Shaping a Helical Minibinder to the Surface of PilT

A surface that mixes hydrocarbon with charge sets a binder two tasks: covering the nonpolar groups, and finding partners for any polar groups that it takes away from water. The site considered here, on the twitching motility protein PilT from Pseudomonadota, is such a surface. Its helices and loops present leucines, prolines and aromatic rings among lysine and arginine side chains.

The target sequence is: MSVVVMDASALLALLLKEPGAALVRSHLDDAAMTTVNLAEVVSYYAKQGLPRLSIEALLKPFPIEIIPVDIDLSYDAGMLRPLTLAGGLSLGDRCCLALARRMNRPALTGERRWPEIAEAAGVRVELIR

The starting binder, 85 residues long, is: MKKKKKKKKEKLFDEYLDLVAKVVKLMRKGRKTGKIDKEEVDKLKSKFIEVIKKIDESEESKPLKDDVEGLMQILVEIEKKYKIE

Predicted starting complex, target first:
């Protein structure tokens, strides 16, 4: 039963022990993440040169609920573009916000721009740092 | 009143997270500079050994052992890829 939706920056803060890691750790057992945001985390490690099996092994122990971006969520994320234009939020950011809105749960992020932008989308944002 | 938590398993998972963070930071240094610090690698290897010993004391922690050993293999690959100084 997930009570927050993480973006990639939140999970990476935990993995890299950056500021905000403790807050992310406190939510780890009740967090969700879209498959697009998972791809962003995977891309970070792939850029470092890790093979897929190593990345899978690295991420396997984390009890985060992974939610596929389905057709409806894709439209929801796309429809967020007009509301988030000023903030320059990526597609992955909008997928995270769309899931948080669908679930009526806060989005957990390290991105300082989100609180002002997410208000227009009706999503509460919890900054990790 | 405090409910007895699964504190031993949770502590071992926290130690695993610490190992993940250290390995990933070492990867970043290697990628950026082509080099990794021998003392840092040796300390990390010692910590791996400590965590594996703690896991071996508990049959319920066996799945975490596979994860820790997989992470250790990643460290071995980092050592092969970058110059140790």

All structures and binding outcomes here are computed predictions, with no affinity measurements behind them. The binder meets the target mainly through helix 1, with support from helix 3. Every change is made in the binder, and each design is compared with the parent, the best design up to that point.

The first design combines Y16F and L71M. Binder Y16, in helix 1, hydrogen-bonds to the backbone of target L58 and lies against P61, while L71, in helix 3, only grazes target L58. Against the parent, predicted binding is a tie, and the parent stays. Neither new residue keeps a steady contact, and binder L17, M27 and R31 lose some packing. The tyrosine's hydrogen bond therefore seems dispensable in this setting.

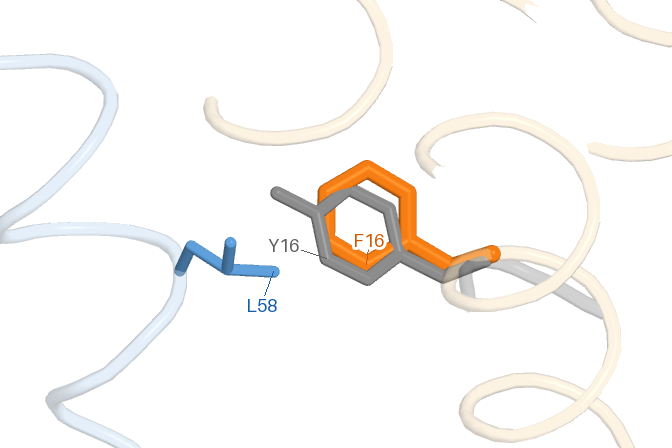
Y16F near target L58, with the old binder overlaid on the new pose; in close-ups the old side chain is gray, the new one orange and target residues blue. Only one of the repeated predictions is pictured each time, with dashes for its possible hydrogen bonds; the text goes by what most predictions agree on, which may be fewer bonds.

The next design pairs F13W with A21D in helix 1. Binder F13 rests on target L28, P61 and F62, and A21 touches target K17. In silico, affinity declines relative to the parent. The variant has no reliable placement on the target. Tryptophan may be too bulky, or aspartate may be costly to bury, but the two effects cannot be separated.

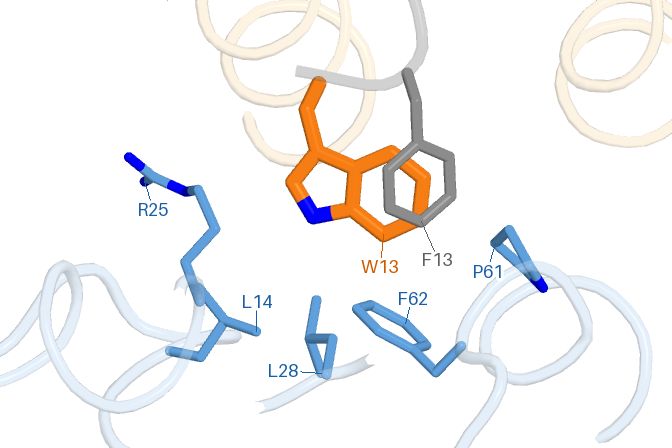
F13W with target L14, R25, L28, P61 and F62.

Binder K25, also in helix 1, leans on target L16 and hydrogen-bonds to its backbone. If we introduce K25F, predicted binding holds steady, and the parent is kept. The phenylalanine finds no lasting partner, which suggests that the lysine's contacts contribute little.

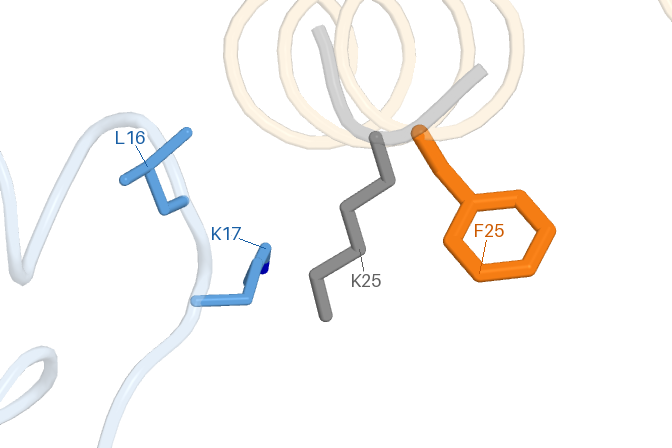
K25F beside target L16 and K17.

L17K replaces a helix 1 leucine that sits against target R25 and F62. Compared with the parent, this binder shows a predicted loss of affinity, and its position on the target becomes uncertain. A likely cause is that lysine brings a positive charge next to both an arginine and a nonpolar ring.

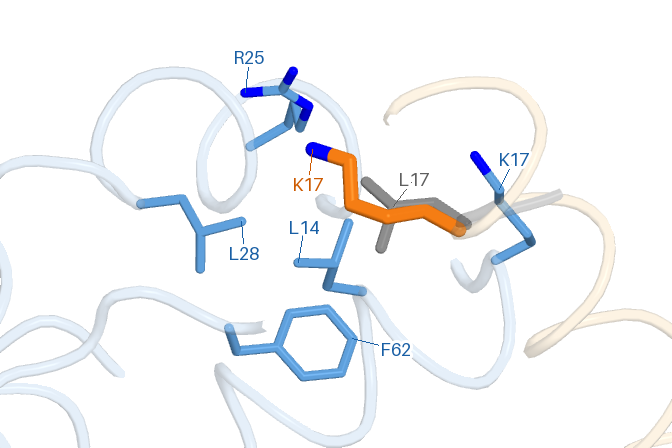
L17K overlaid on the parent's pose, with target L14, K17, R25, L28 and F62.

D67K reverses a charge in helix 3, where the aspartate forms a salt bridge with target K60 and touches P61. The change is predicted to reduce affinity. No dependable bound arrangement emerges, plausibly because one lysine now faces another and attraction gives way to repulsion.

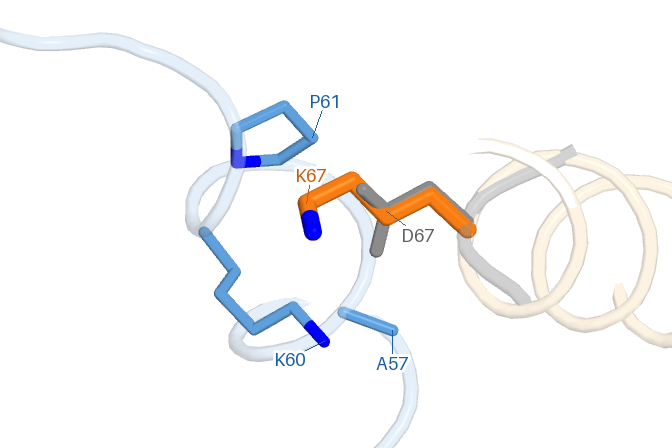
D67K overlaid on the parent's pose, with target A57, K60 and P61.

D14S alters the helix 1 aspartate that pairs with target R25. Checked in silico, it looks like a step down in binding, and the complex is no longer well defined. Serine is short and neutral, so the loss of the salt bridge is the probable explanation.

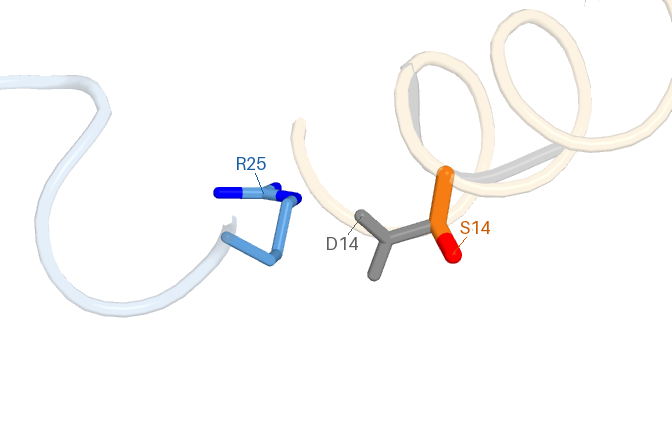
D14S overlaid on the parent's pose, with target R25.

V20K and R31K are made together in helix 1. Binder V20 covers target L58, while R31 lies along target K47 and Q48, bonding to the K47 backbone despite their like charges. In predicted binding, the advantage goes to the parent. The variant cannot be placed with confidence. A charge forced against L58 is the likelier problem, although R31K may contribute.

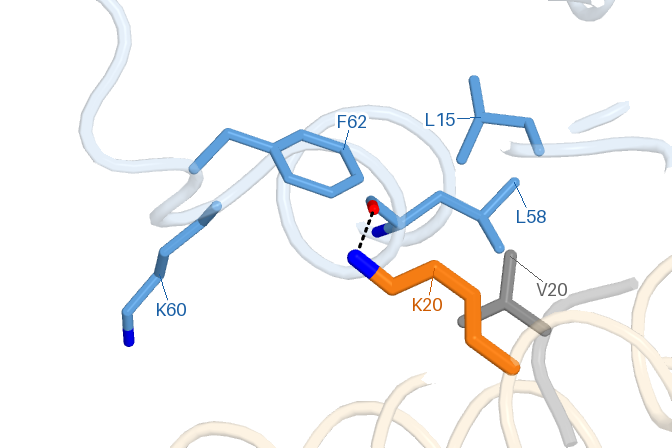
V20K with target L15, L58, K60 and F62.

Another design joins V24D in helix 1 to I74V in helix 3. Binder V24 touches target L16 and Y45, and I74 touches target L50 and S54. Computed affinity improves greatly, and this design becomes the parent. D24 still meets L16, but now lies against target Y44 and hydrogen-bonds to it, while V74 keeps the isoleucine's partners. Binder L17 shifts from target R25 to L14, and binder L71 settles against target L58. A carboxylate suits a tyrosine hydroxyl, and the smaller valine may let the helices sit closer, though neither change is tested alone.

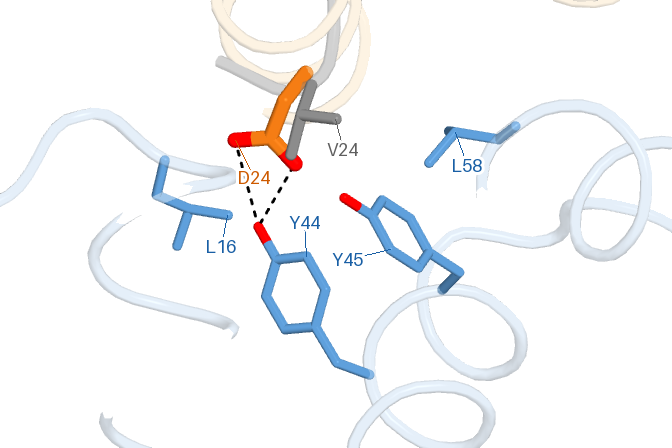
V24D with target L16, Y44, Y45 and L58.

Binder P63, in helix 3, has no steady contact with the target. With P63E, the prediction is tighter binding, and the change is carried forward. The glutamate makes no regular contact either, so any benefit is presumably indirect. Proline lacks the backbone NH used in helical hydrogen bonding, and replacing it may steady the helix.

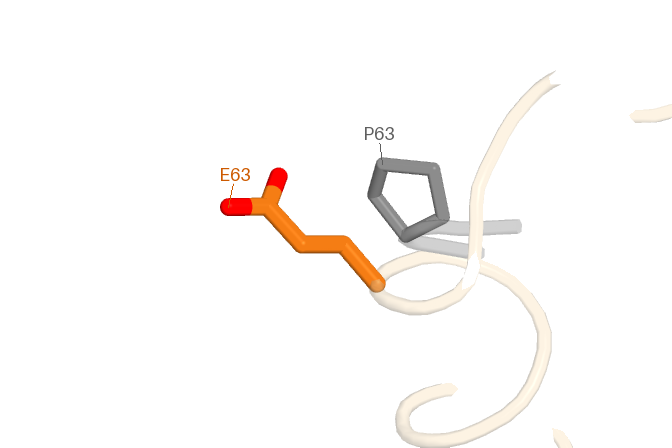
P63E, with no target residue close enough to be drawn.

R31D and K81Y come next. Binder R31 touches target K47 and bonds to its backbone, and K81, in helix 3, bonds to the backbone of target Q48. The variant shows a large predicted loss of affinity. D31 hardly reaches Q48, Y81 lies on target G49 and P51, and binder D24 switches its hydrogen bond from target Y44 to Y45. Giving up the backbone bonds and disturbing D24 may outweigh any benefit of a negative charge near K47.

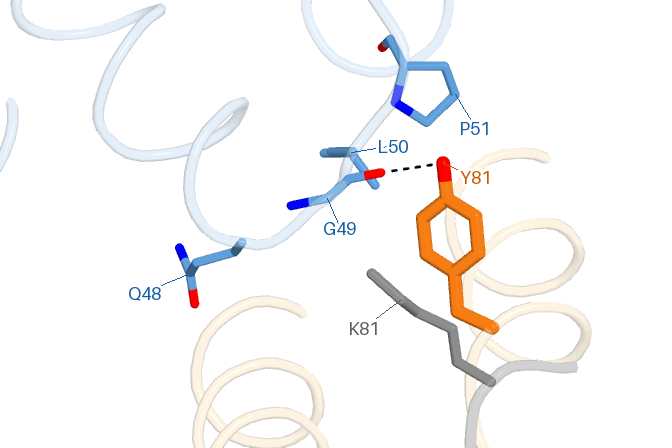
K81Y with target Q48, G49, L50 and P51.

L17K is now combined with A21L. In this parent, binder L17 touches target L14 and F62, and A21 touches target K17. The pair is predicted to reduce affinity sharply, and no credible binding geometry remains. Lysine at 17 is already unfavorable alone, so whether leucine also crowds position 21 stays open.

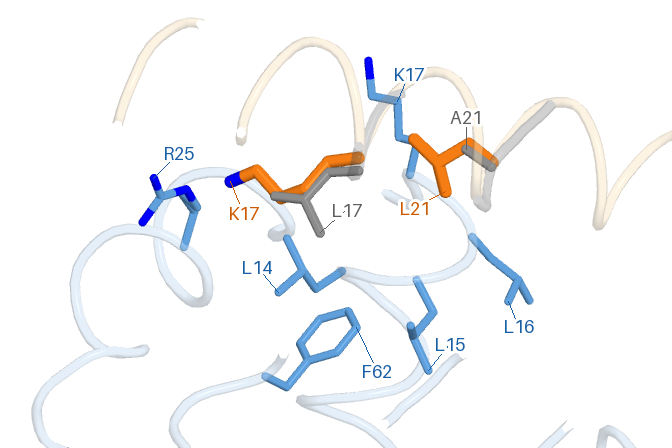
L17K and A21L overlaid on the parent's pose, with target L14, L15, L16, K17, R25 and F62.

L17F, at the same contact with target L14 and F62, is paired with E77V, which replaces a helix 3 glutamate that just brushes target S54. In the calculation this looks like a severe setback for binding, and the placement is unreliable. The ring may be too large for the space, though valine at 77, a weaker helix former than glutamate, could share the blame.

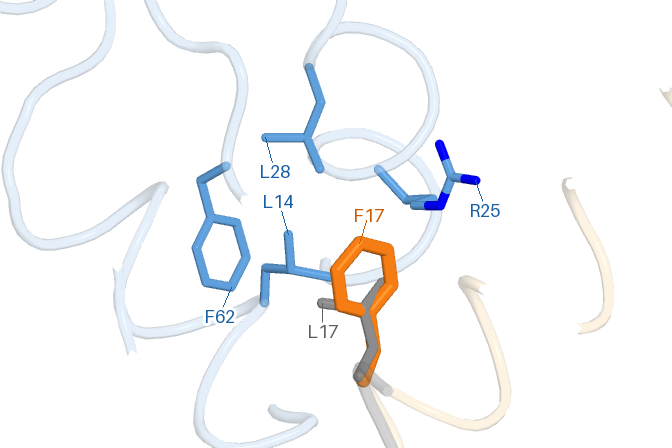
L17F with target L14, R25, L28 and F62.

L17I keeps the size of the side chain facing target L14 and F62 but moves its branch nearer the backbone. Predicted binding favors the variant, which becomes the parent. I17 retains both partners, while binder F13 gains target P63 and binder Y16 gains target F62. The new shape seems to let neighboring residues seat more fully.

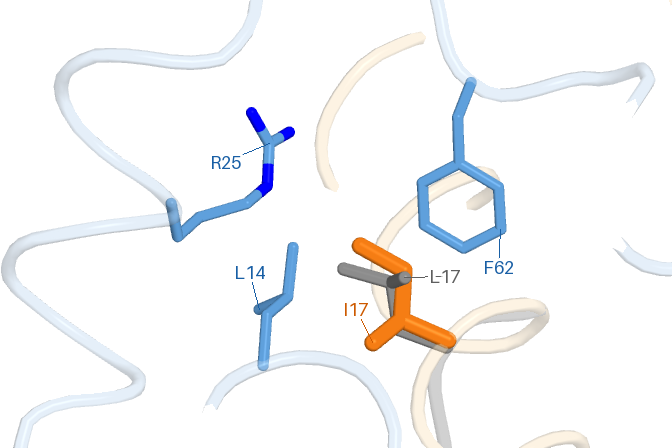
L17I with target L14, R25 and F62.

A21S adds a hydroxyl to a binder alanine that now touches target L16 and K17. Modelled affinity is on par with the parent, which stays. Serine keeps both contacts, and binder R31 picks up packing against target K47. A small side chain apparently fits here with or without a polar tip.

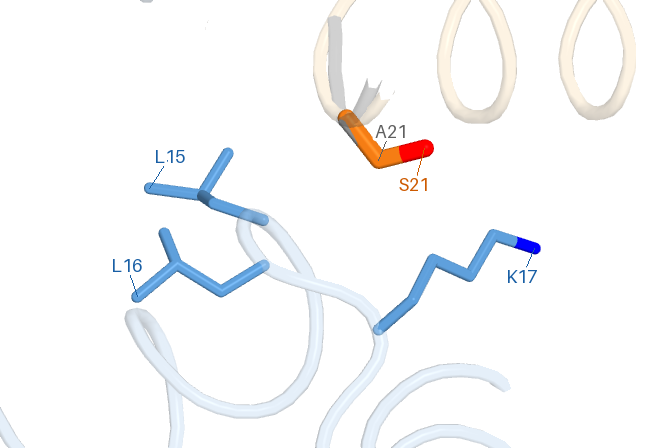
A21S with target L15, L16 and K17.

I17V shortens the binder residue lying on target L14 and F62. We see steady predicted binding, and isoleucine is retained. Valine reaches both partners, although binder F13 loses target P63. Since valine matches isoleucine and isoleucine beats leucine, branching close to the backbone may matter more than length.

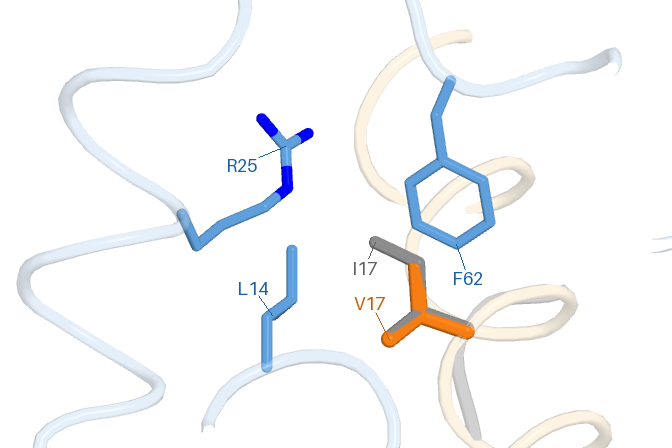
I17V with target L14, R25 and F62.

M27L and L75F are introduced together. Binder M27, in helix 1, touches target Y45, Q48 and L50, whereas L75, in helix 3, has no steady target contact. This binder shows a predicted gain in affinity and becomes the parent. L27 keeps Q48 and L50, F75 stays off the target, and binder V68 gains target P61. Binder R31 trades its backbone bond to target K47 for packing, and D67 loses its salt bridge to target K60, so neither bond appears essential. The less flexible leucine or firmer packing within the binder could explain the gain.

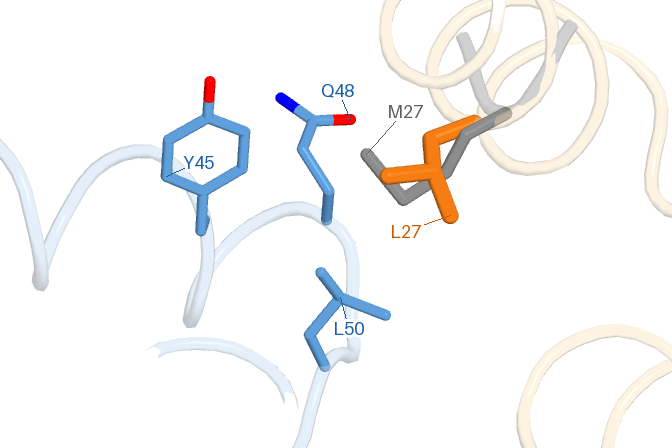
M27L with target Y45, Q48 and L50.

F13M and R28V both fall in helix 1. Binder F13 lies against target R25, L28, P61 and F62, while R28 only skims target Y44 and Q48. The pair is classed as affinity-reducing in the prediction. Both new residues keep the old partners, and binder D67 regains its salt bridge, though A21 loses target L16. Flexible methionine may cover the patch less well than a flat ring, but R28V could also be responsible.

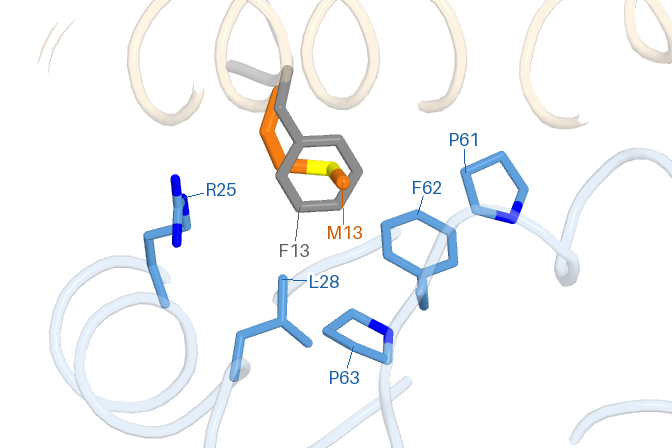
F13M with target R25, L28, P61, F62 and P63.

I84V trims a loop residue near the binder's C terminus that has no regular contact with the target. Computed binding looks far weaker than the parent's. V84 also stays off the target; binder V68 loses target P61, while Y16 gains a bond to the target A57 backbone and D67 pairs with target K60. These shifts do not explain so large a drop.

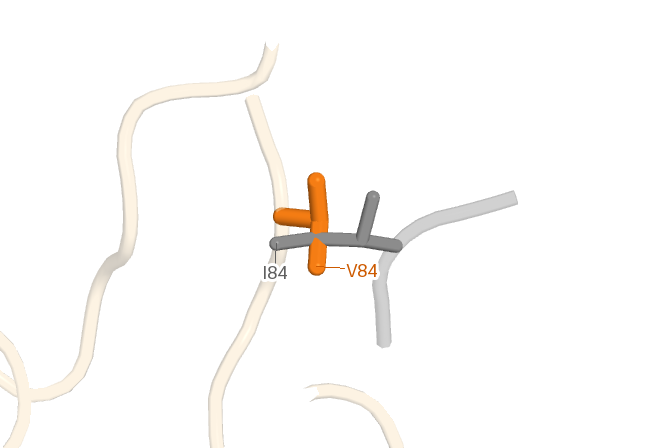
I84V, with the old binder overlaid on the new pose and no target residue close enough to be drawn.

L64F enlarges a helix 3 residue that likewise lacks a steady target partner. The parent has the advantage in predicted binding. F64 makes no lasting contact, but binder R31 leaves target K47 and V68 leaves target P61, even as F13 reaches target P63 and D67 pairs with K60. The added bulk may shift the binder's helices.

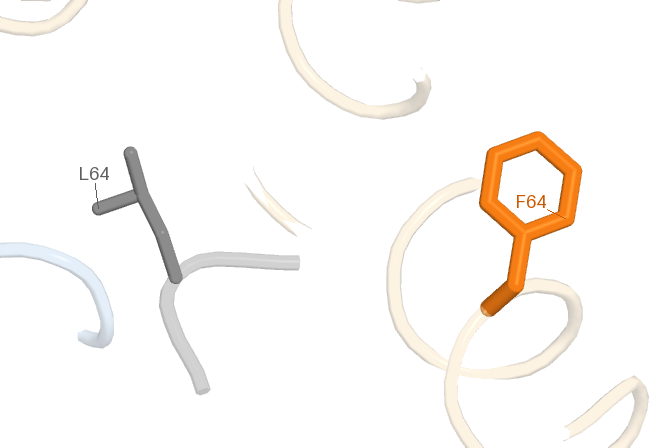
L64F, with the old binder overlaid on the new pose and no target residue close enough to be drawn.

The best design overall carries L17I, V24D, M27L, P63E, I74V and L75F. It is predicted to bind far better than the starting design, through a confidently modelled interface.

Its sequence is: MKKKKKKKKEKLFDEYIDLVAKVDKLLRKGRKTGKIDKEEVDKLKSKFIEVIKKIDESEESKELKDDVEGLMQVFVEIEKKYKIE

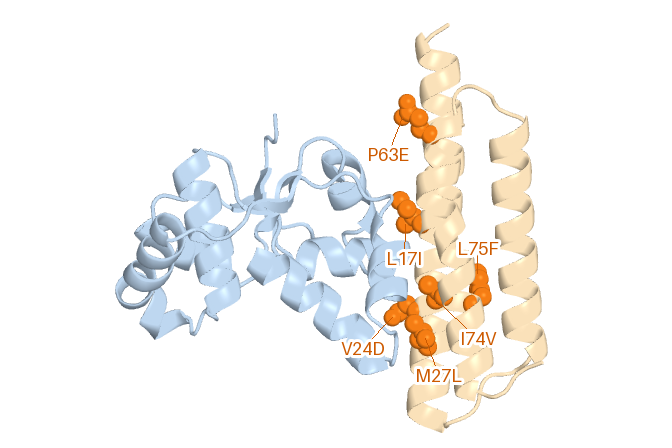
The final complex, with the target pale blue, the binder pale orange and side chains that differ from the start shown as orange spheres.

For this target, the predictions favor a closely fitted nonpolar face on helix 1. Binder F13 covers target L28, P61 and F62, isoleucine or valine at 17 meets target L14 and F62, and V20 covers target L15 and L58. A small alanine or serine suits position 21. The pairing of D24, bonded to target Y44, with V74, against target L50 and S54, accompanies the largest predicted gain. L27 beside target Q48 and L50 is favored together with F75.

Around this face, the predictions favor acidic residues opposite the target's basic ones, most clearly D14 opposite R25, with D18 also paired to target K17. They argue against lysine at binder positions 17 and 67 and, less certainly because other changes came along, against lysine at 20 or larger rings at 13 and 17. Away from the interface, they favor glutamate over proline at 63 and keeping L64 and I84, even though none of these steadily touches the target.